The target was a cytochrome c domain-containing protein from Acidobacteriota.

Target sequence: MRAAFTVLLCLVSMSIAQNYEYKPDPNWRAPDSAVSRPNPLASRPEATPGGKKLFLRNCVECHGQEGTGVVKKHAADLQLPAVQQQTDGILFWKITNGNPDRGMPSFSKLPDLQRWQIVLFLRTLPFQSSGSK

Starting minibinder sequence: QNSGIFLFFGEDMTKEEILEAFKAFMLELNKIEESTPEQLQQYLEFFKALSKLPEDEVDRAMDEVLRAAA

Predicted structure:
């Protein structure tokens, strides 16, 4: 028996690597009033292309064109279940208020409908609960 | 130029008039935390009108709004 089990354990650990630079902030939580807030554009999918443009203008420097998160910016991977399972209201609240001390600026200067349009676009990002991506 | 928040953009508005009306409307939305149902409807009507205009000019108008709100 010439193969060492030690090599196999190292490979398994590397196969599920996450953005280790991102540390979730447990104090960055939307209030209960935001959690249940519906996206008023949810029934208007024609607004989604404008949401993509807004994302590319405002978000891409930190989150990348596909929303995977730029490691050097410590930005979340928006394709992960931990993000995509948040409600529209939570995502809207987080875009609105940001977390400036942790590098996510506030976007309250965007009109509310544009922040909602960005949430529409975020829902188009690839999402798979079984680990593809 | 037609008046009011619930305007349908007719053929007698120029491209420049539509873009200026859009910029003014967006700057008014910047003053509030939550758009009304009427403002949401007007926003969607602007989106329809803008979809008929050159994309680069619409993009510049959106950039002007964002910078003016800063």
């Amino acid at each position: 028996m010439r193969a060492a089990f030690t090599v196999l354990l190292c490979l398994v650990s590397m196969s599920i690597a996450q953005n280790y630079e991102y540390k979730p902030d447990p104090n960055w939580r939307a209030p209960d009033s935001a959690v249940s807030r519906p996206n008023p554009l949810a029934s208007r999918p024609e607004a989604t292309p404008g949401g993509k443009k807004l994302f590319l203008r405002n978000c891409v420097e930190c989150h990348g064109q596909e929303g995977t998160g730029v490691v050097k910016k410590h930005a979340a991977d928006l394709q992960l279940p931990a993000v995509q399972q948040q409600t529209d209201g939570i995502l809207f609240w987080k875009i609105t208020n940001g977390n400036p001390d942790r590098g996510m600026p506030s976007f309250s200067k965007l009109p509310d409908l544009q922040r909602w349009q960005i949430v529409l676009f975020l829902r188009t990002l690839p999402f798979q609960s079984s680990g593809s991506k | 130029q037609n008046s009011g928040i619930f305007l349908f953009f007719g053929e007698d508005m120029t491209k420049e008039e539509i873009l200026e009306a859009f910029k003014a409307f967006m700057l008014e939305l910047n003053k509030i935390e939550e758009s009304t149902p009427e403002q949401l409807q007007q926003y969607l009507e602007f989106f329809k009108a803008l979809s008929k205009l050159p994309e680069d000019e619409v993009d510049r108008a959106m950039d002007e709004v964002l910078r003016a709100a800063a």

All structures and effects described here were computed predictions, and binding was never measured.

The first mutant carried L66D, in helix 3 of the binder, where Leu66 only grazed target Asn58 and Leu110. Predicted affinity was much higher. Asp66 formed a salt bridge with target Arg57, and binder Met62 gained contact with target Lys53. A little-used hydrophobic side chain had probably given way to a useful charge pair. This mutant became the working design.

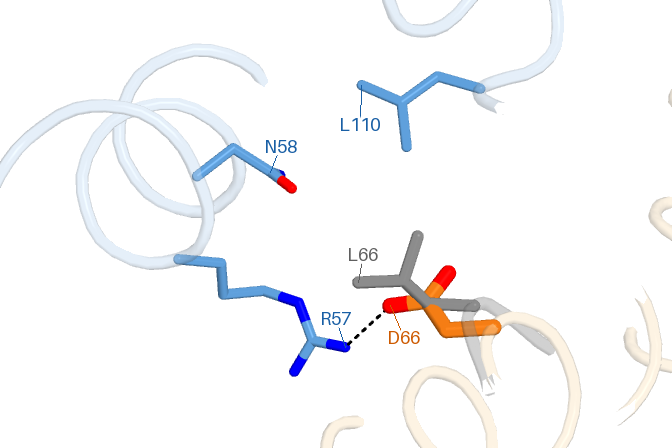
L66D beside target Arg57, Asn58 and Leu110, with the old side chain in gray, the new one in orange and target residues in blue. Each close-up shows one of several predicted models, with close polar atoms joined by dashes; some don't hold up in repeat predictions, and the text doesn't count them.

N30Y replaced a helix 1 asparagine that rested against target Pro111. The mutant came out far behind the working design in the prediction. It could not be placed on the target with confidence, so no contacts explained the loss, although a rigid aromatic ring may have been hard to accommodate there.

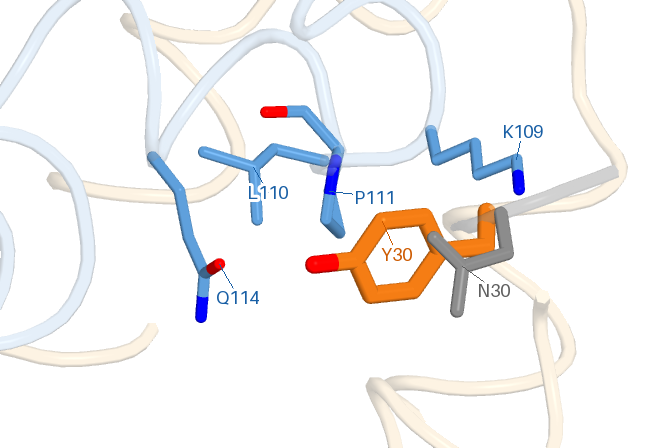
N30Y, laid onto the earlier design's pose, with target Lys109, Leu110, Pro111 and Gln114.

In helix 2, F47L changed a phenylalanine that lay across target Glu46, Ala47, Pro49 and Gly50. The modelled interaction got stronger. Leu47 touched only target Ala47, and binder Tyr43 lost its contact with target Gln114. The contacts alone did not account for the gain, but the smaller side chain may have let the helix settle more comfortably. F47L was carried forward.

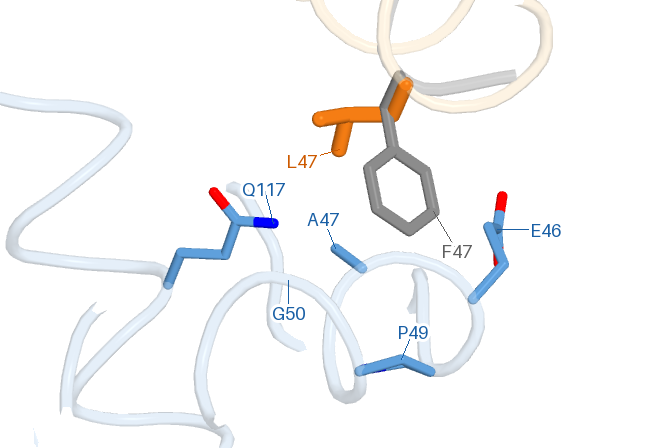
F47L with target Glu46, Ala47, Pro49, Gly50 and Gln117.

E34Q/D59Y altered two acidic binder residues: Glu34, in a loop, was salt-bridged to target Arg37, and Asp59, in helix 3, to target Lys53. The pair was predicted to weaken binding greatly. Gln34 made a hydrogen bond to Arg37, while Tyr59 leaned against target Lys53 and Arg57. Neutral contacts apparently did not make up for the lost charge pairs, though this mutant alone could not apportion the cost.

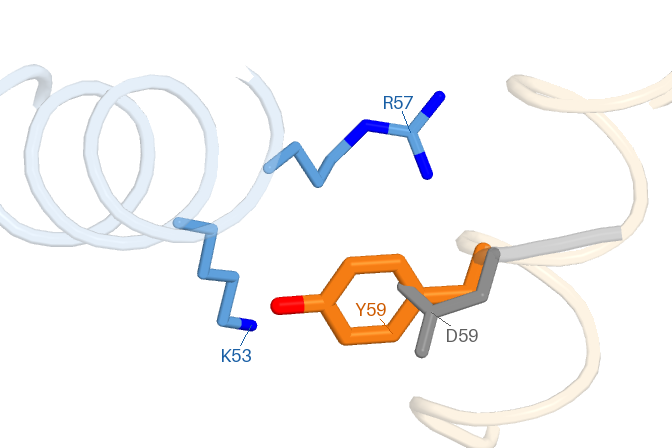
The D59Y site of E34Q/D59Y, with target Lys53 and Arg57.

In D59Y/D63E, the same replacement of Asp59 was combined with a change at Asp63, a helix 3 residue salt-bridged to target Arg57. Predicted affinity was far lower than for the working design. Tyr59 again lay against target Lys53 and Arg57, and Glu63 kept the bridge, but binder Met62 lost contact with Arg57. Losing a charge while enlarging both side chains may have disturbed the fit to this basic patch.

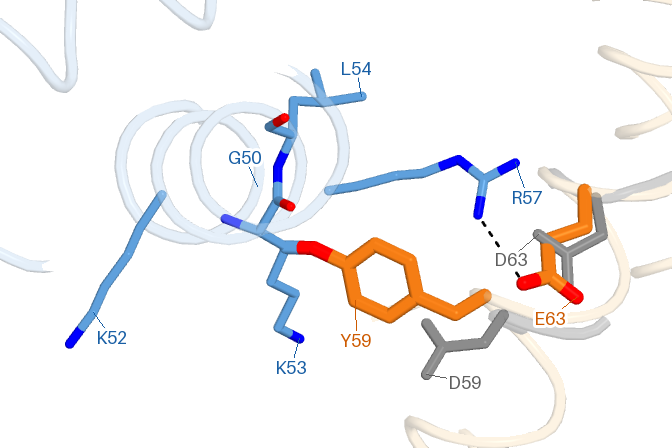
D59Y/D63E with target Gly50, Lys52, Lys53, Leu54 and Arg57.

N30Q lengthened the binder's amide side chain next to target Pro111 by one methylene group. The mutation was predicted to be tolerated, with no clear gain. Gln30 still met Pro111, although binder Met62 no longer reached target Arg57. The site seemed to have room for a longer, flexible polar residue. The working design retained Asn30.

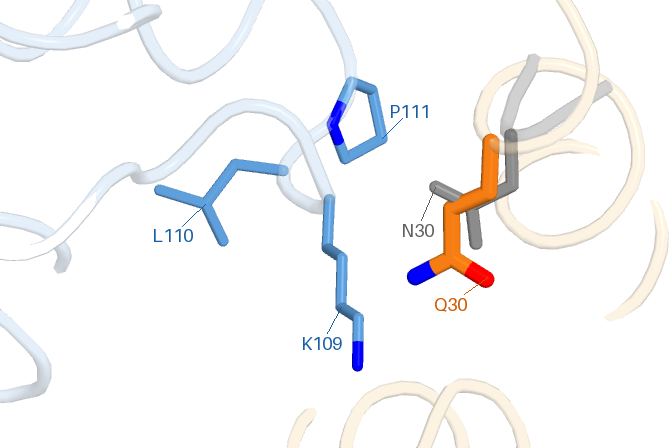
N30Q with target Lys109, Leu110 and Pro111.

L40V shortened a helix 2 leucine that nestled against target Leu41 and Leu113. Predicted affinity was essentially unchanged. Val40 kept Leu113 and touched target Pro40 instead of Leu41, while the contact between binder Met62 and target Arg57 disappeared. A smaller aliphatic residue appeared sufficient for this hydrophobic patch, but it was not adopted.

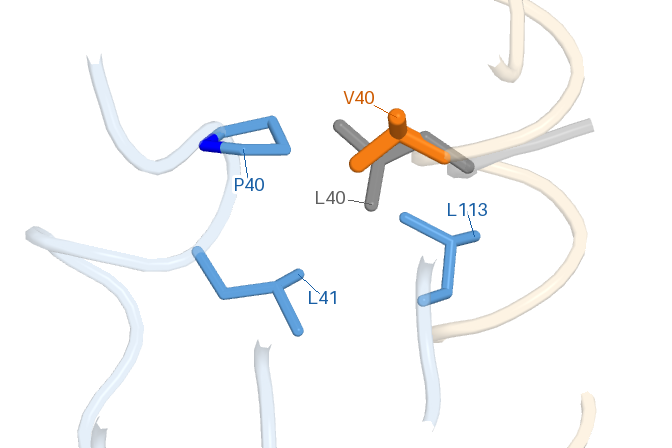
L40V with target Pro40, Leu41 and Leu113.

D59Y was next made alone, replacing the aspartate paired with target Lys53. The modelled interaction got weaker. Tyr59 lay along target Lys53 and Arg57 but offered them no negative charge, the likely cause. The loss was smaller than in either double mutant, suggesting that E34Q and D63E had each added to the cost in that background.

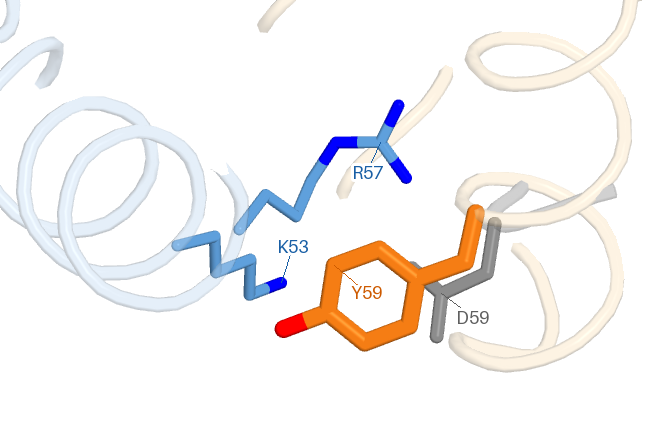
D59Y alone, with target Lys53 and Arg57.

E33D/L40F changed the binder's loop residue Glu33, which only skimmed target Asp112 and Arg115, and Leu40, which sat against target Leu41 and Leu113. The combination was predicted to be severely damaging. Asp33 remained peripheral, Phe40 contacted target Pro40 as well as both leucines, and binder Met62 lost target Arg57. The ring may have been too bulky for the patch, although an effect of E33D could not be excluded.

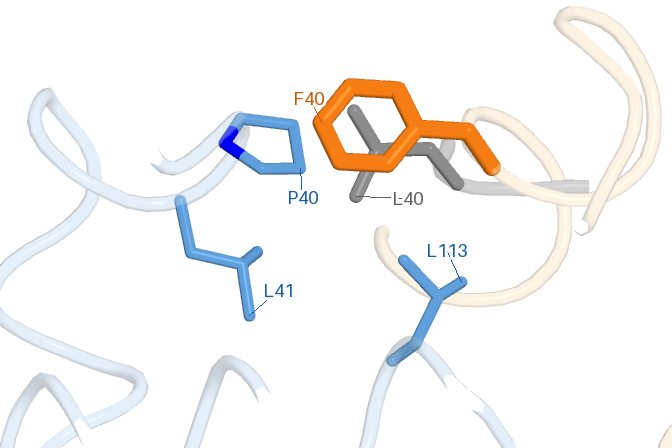
The L40F site of E33D/L40F, with target Pro40, Leu41 and Leu113.

L40D put a carboxylate in place of the same leucine, next to target Leu41 and Leu113. This mutant fell far behind in the prediction. Asp40 retained only Leu113; binder Leu44 picked up target Leu41, and binder Met62 parted from target Arg57. Holding a charge against nonpolar side chains probably carried a desolvation cost that no salt bridge repaid.

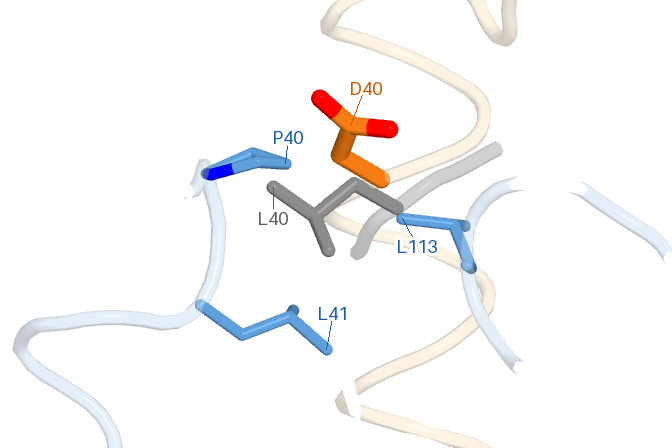
L40D with target Pro40, Leu41 and Leu113.

The single mutation D63E extended the helix 3 aspartate that bridged to target Arg57. Predicted affinity was lower. Glu63 held no stable contact with the target, unlike in the double mutant, and binder Met62 also lost Arg57. Because the charge was conserved, side-chain length seemed to matter here.

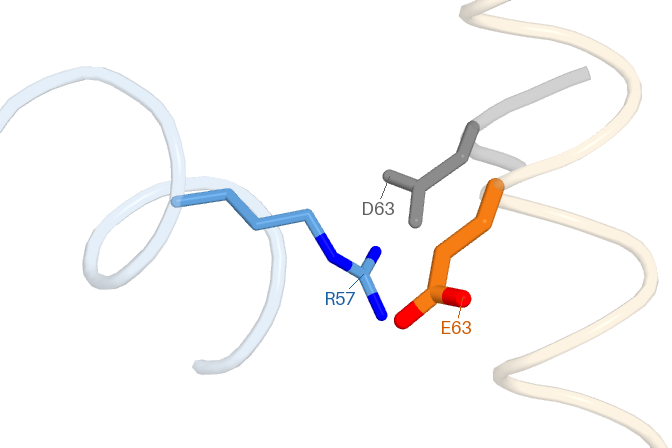
D63E with target Arg57.

L40Y/L47A replaced two helix 2 leucines, the first in contact with target Leu41 and Leu113 and the second with target Ala47. Together they were predicted to weaken binding. Tyr40 touched target Pro40, Leu41, Leu113 and Trp116 and hydrogen-bonded to target Asp112 and Trp116, and binder Leu29 gained target Leu113. The new alanine, however, had no lasting contact. Either that gap or crowding by the tyrosine could have outweighed the added interactions.

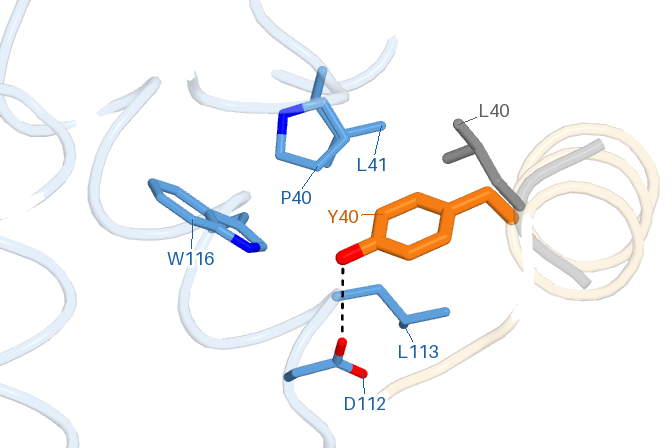
The L40Y site of L40Y/L47A, with target Pro40, Leu41, Asp112, Leu113 and Trp116.

In helix 1, L29H exchanged a leucine that pressed against target Pro111. The modelled interaction became much weaker. His29 found no consistent partner, while new hydrogen bonds joined the backbones of binder Lys31 and target Asp112, and the backbone of binder Ile32 to target Arg115. The polar ring probably could not replace the hydrophobic contact with the proline, allowing the binder to shift.

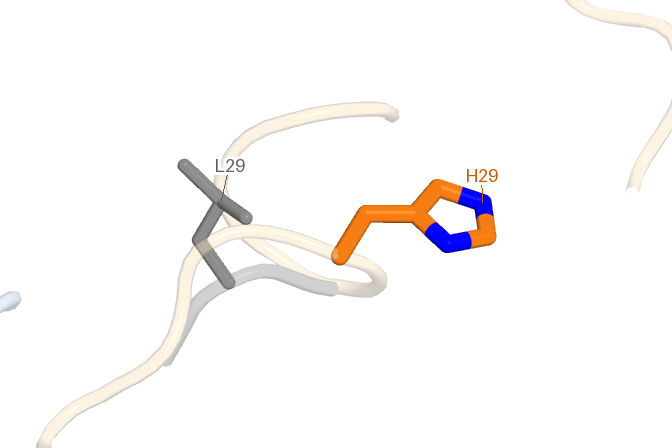
L29H, with the old binder laid onto the new pose and no target residue near enough to be drawn.

N30R/M62Y changed binder Asn30, adjacent to target Pro111, and Met62, in helix 3, which touched target Leu54 and Arg57. The mutant came out ahead in the prediction. Arg30 kept the Pro111 contact and hydrogen-bonded to the backbone of target Lys109, while Tyr62 covered target Lys53, Leu54 and Arg57. The arginine's reach, the tyrosine's broader surface or both may have helped. Both mutations entered the working design.

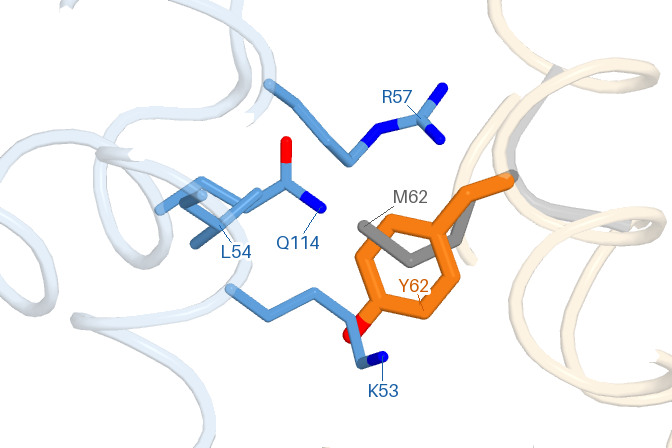
The M62Y site of N30R/M62Y, with target Lys53, Leu54, Arg57 and Gln114.

Y43E replaced a helix 2 tyrosine that lay against target Leu113 and Gln117 and hydrogen-bonded to the latter. Predicted affinity dropped sharply. Glu43 touched only Leu113. The mutation likely cost both the ring's packing and its hydroxyl's hydrogen bond, while leaving a charge beside a hydrophobic residue.

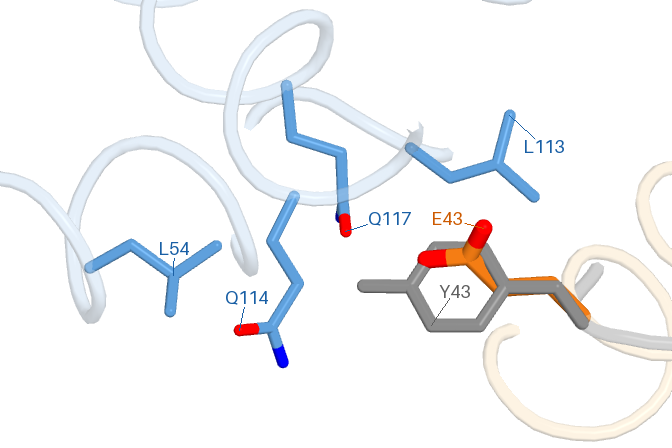
Y43E with target Leu54, Leu113, Gln114 and Gln117.

R30Y substituted the binder arginine that contacted target Pro111 and bonded to the backbone of target Lys109. The change was predicted to be damaging. Tyr30 touched both residues but lacked the hydrogen bond. Together with N30Y, this suggested that flexible polar side chains suited the site better than an aromatic one, without establishing that arginine alone improved on asparagine.

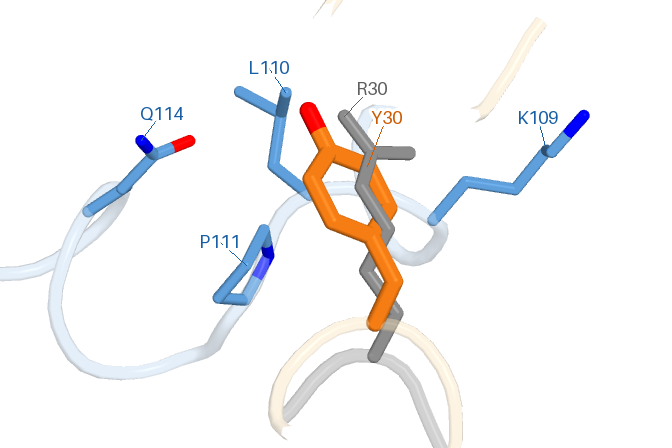
R30Y with target Lys109, Leu110, Pro111 and Gln114.

M26V shortened a helix 1 methionine that reached target Pro111 and Gln114. The mutant came out about level with the working design in the prediction. Val26 only brushed those residues, so the methionine's contacts probably contributed little. The mutation was not carried forward.

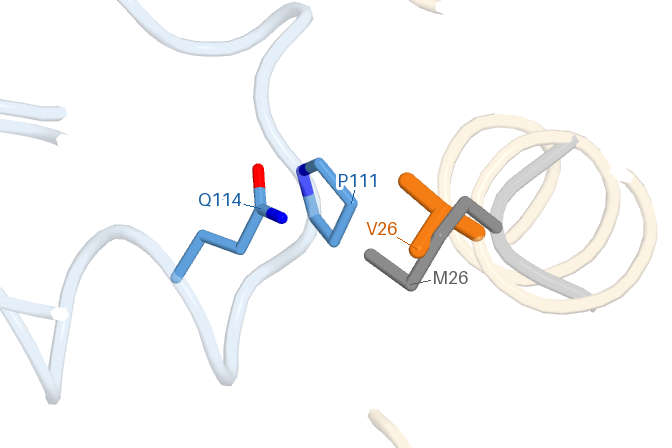
M26V with target Pro111 and Gln114.

M26L/E55A changed the same methionine together with Glu55, a helix 3 residue salt-bridged to target Lys53. The modelled interaction stayed about as strong. Leu26 made only glancing contact with target Pro111 and Gln114, and Ala55 had no persistent contact. The bridge may have been dispensable because binder Asp59 also paired with Lys53. Neither mutation was kept.

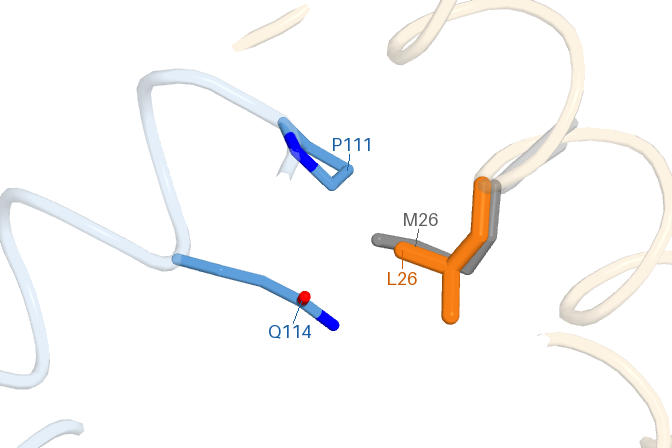
The M26L site of M26L/E55A, with target Pro111 and Gln114.

D63Q put a neutral amide in place of the binder aspartate paired with target Arg57. It was predicted to weaken binding. Gln63 did not engage the target reliably, and binder Tyr62 lost its contact with target Lys53, against which binder Glu55 now lay. With D63E, this implied that position 63 depended on aspartate's short reach, and probably on its charge too.

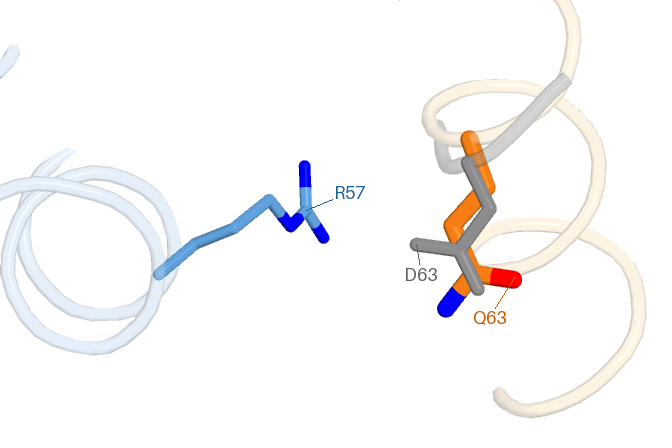
D63Q with target Arg57.

The best design overall was N30R/F47L/M62Y/L66D, which had a confidently modelled interface and much higher predicted affinity than the starting minibinder.

Final sequence: QNSGIFLFFGEDMTKEEILEAFKAFMLELRKIEESTPEQLQQYLEFLKALSKLPEDEVDRAYDEVDRAAA

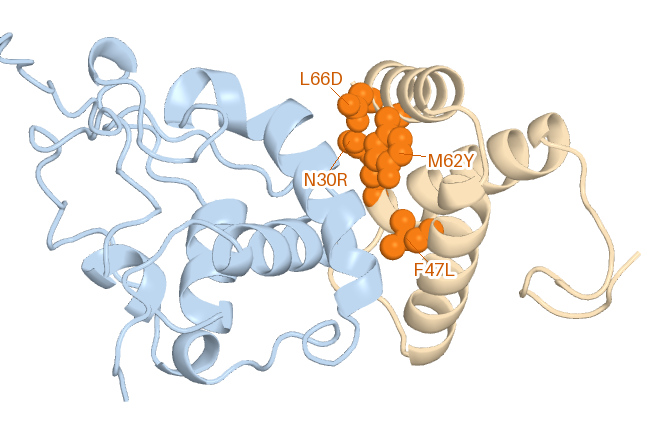
The whole final complex, with the target in pale blue, the binder in pale orange and side chains that differ from the start as orange spheres.

The predictions favored an acidic face on binder helix 3, opposite target Lys53 and Arg57. Aspartates at positions 59, 63 and 66 supplied the salt bridges that appeared to matter, and Glu34 in the loop probably helped by pairing with target Arg37. On helix 2, they favored leucine or valine at position 40 against the hydrophobic patch around target Leu113, tyrosine at 43 to meet and hydrogen-bond with target Gln117, and leucine over phenylalanine at 47. On helix 1, target Pro111 was best served by leucine at position 29 and a flexible polar residue at 30. Binder Arg30 and Tyr62 were predicted to be advantageous as a pair, whereas positions 26 and 55 tolerated the replacements tried.

The predictions disfavored aspartate at binder position 40, glutamate at 43, histidine at 29, tyrosine at 30 or 59, and even the conservative glutamate or glutamine at 63. Aromatic residues at position 40 also seemed best avoided despite their extra contacts, although they were only examined alongside other mutations.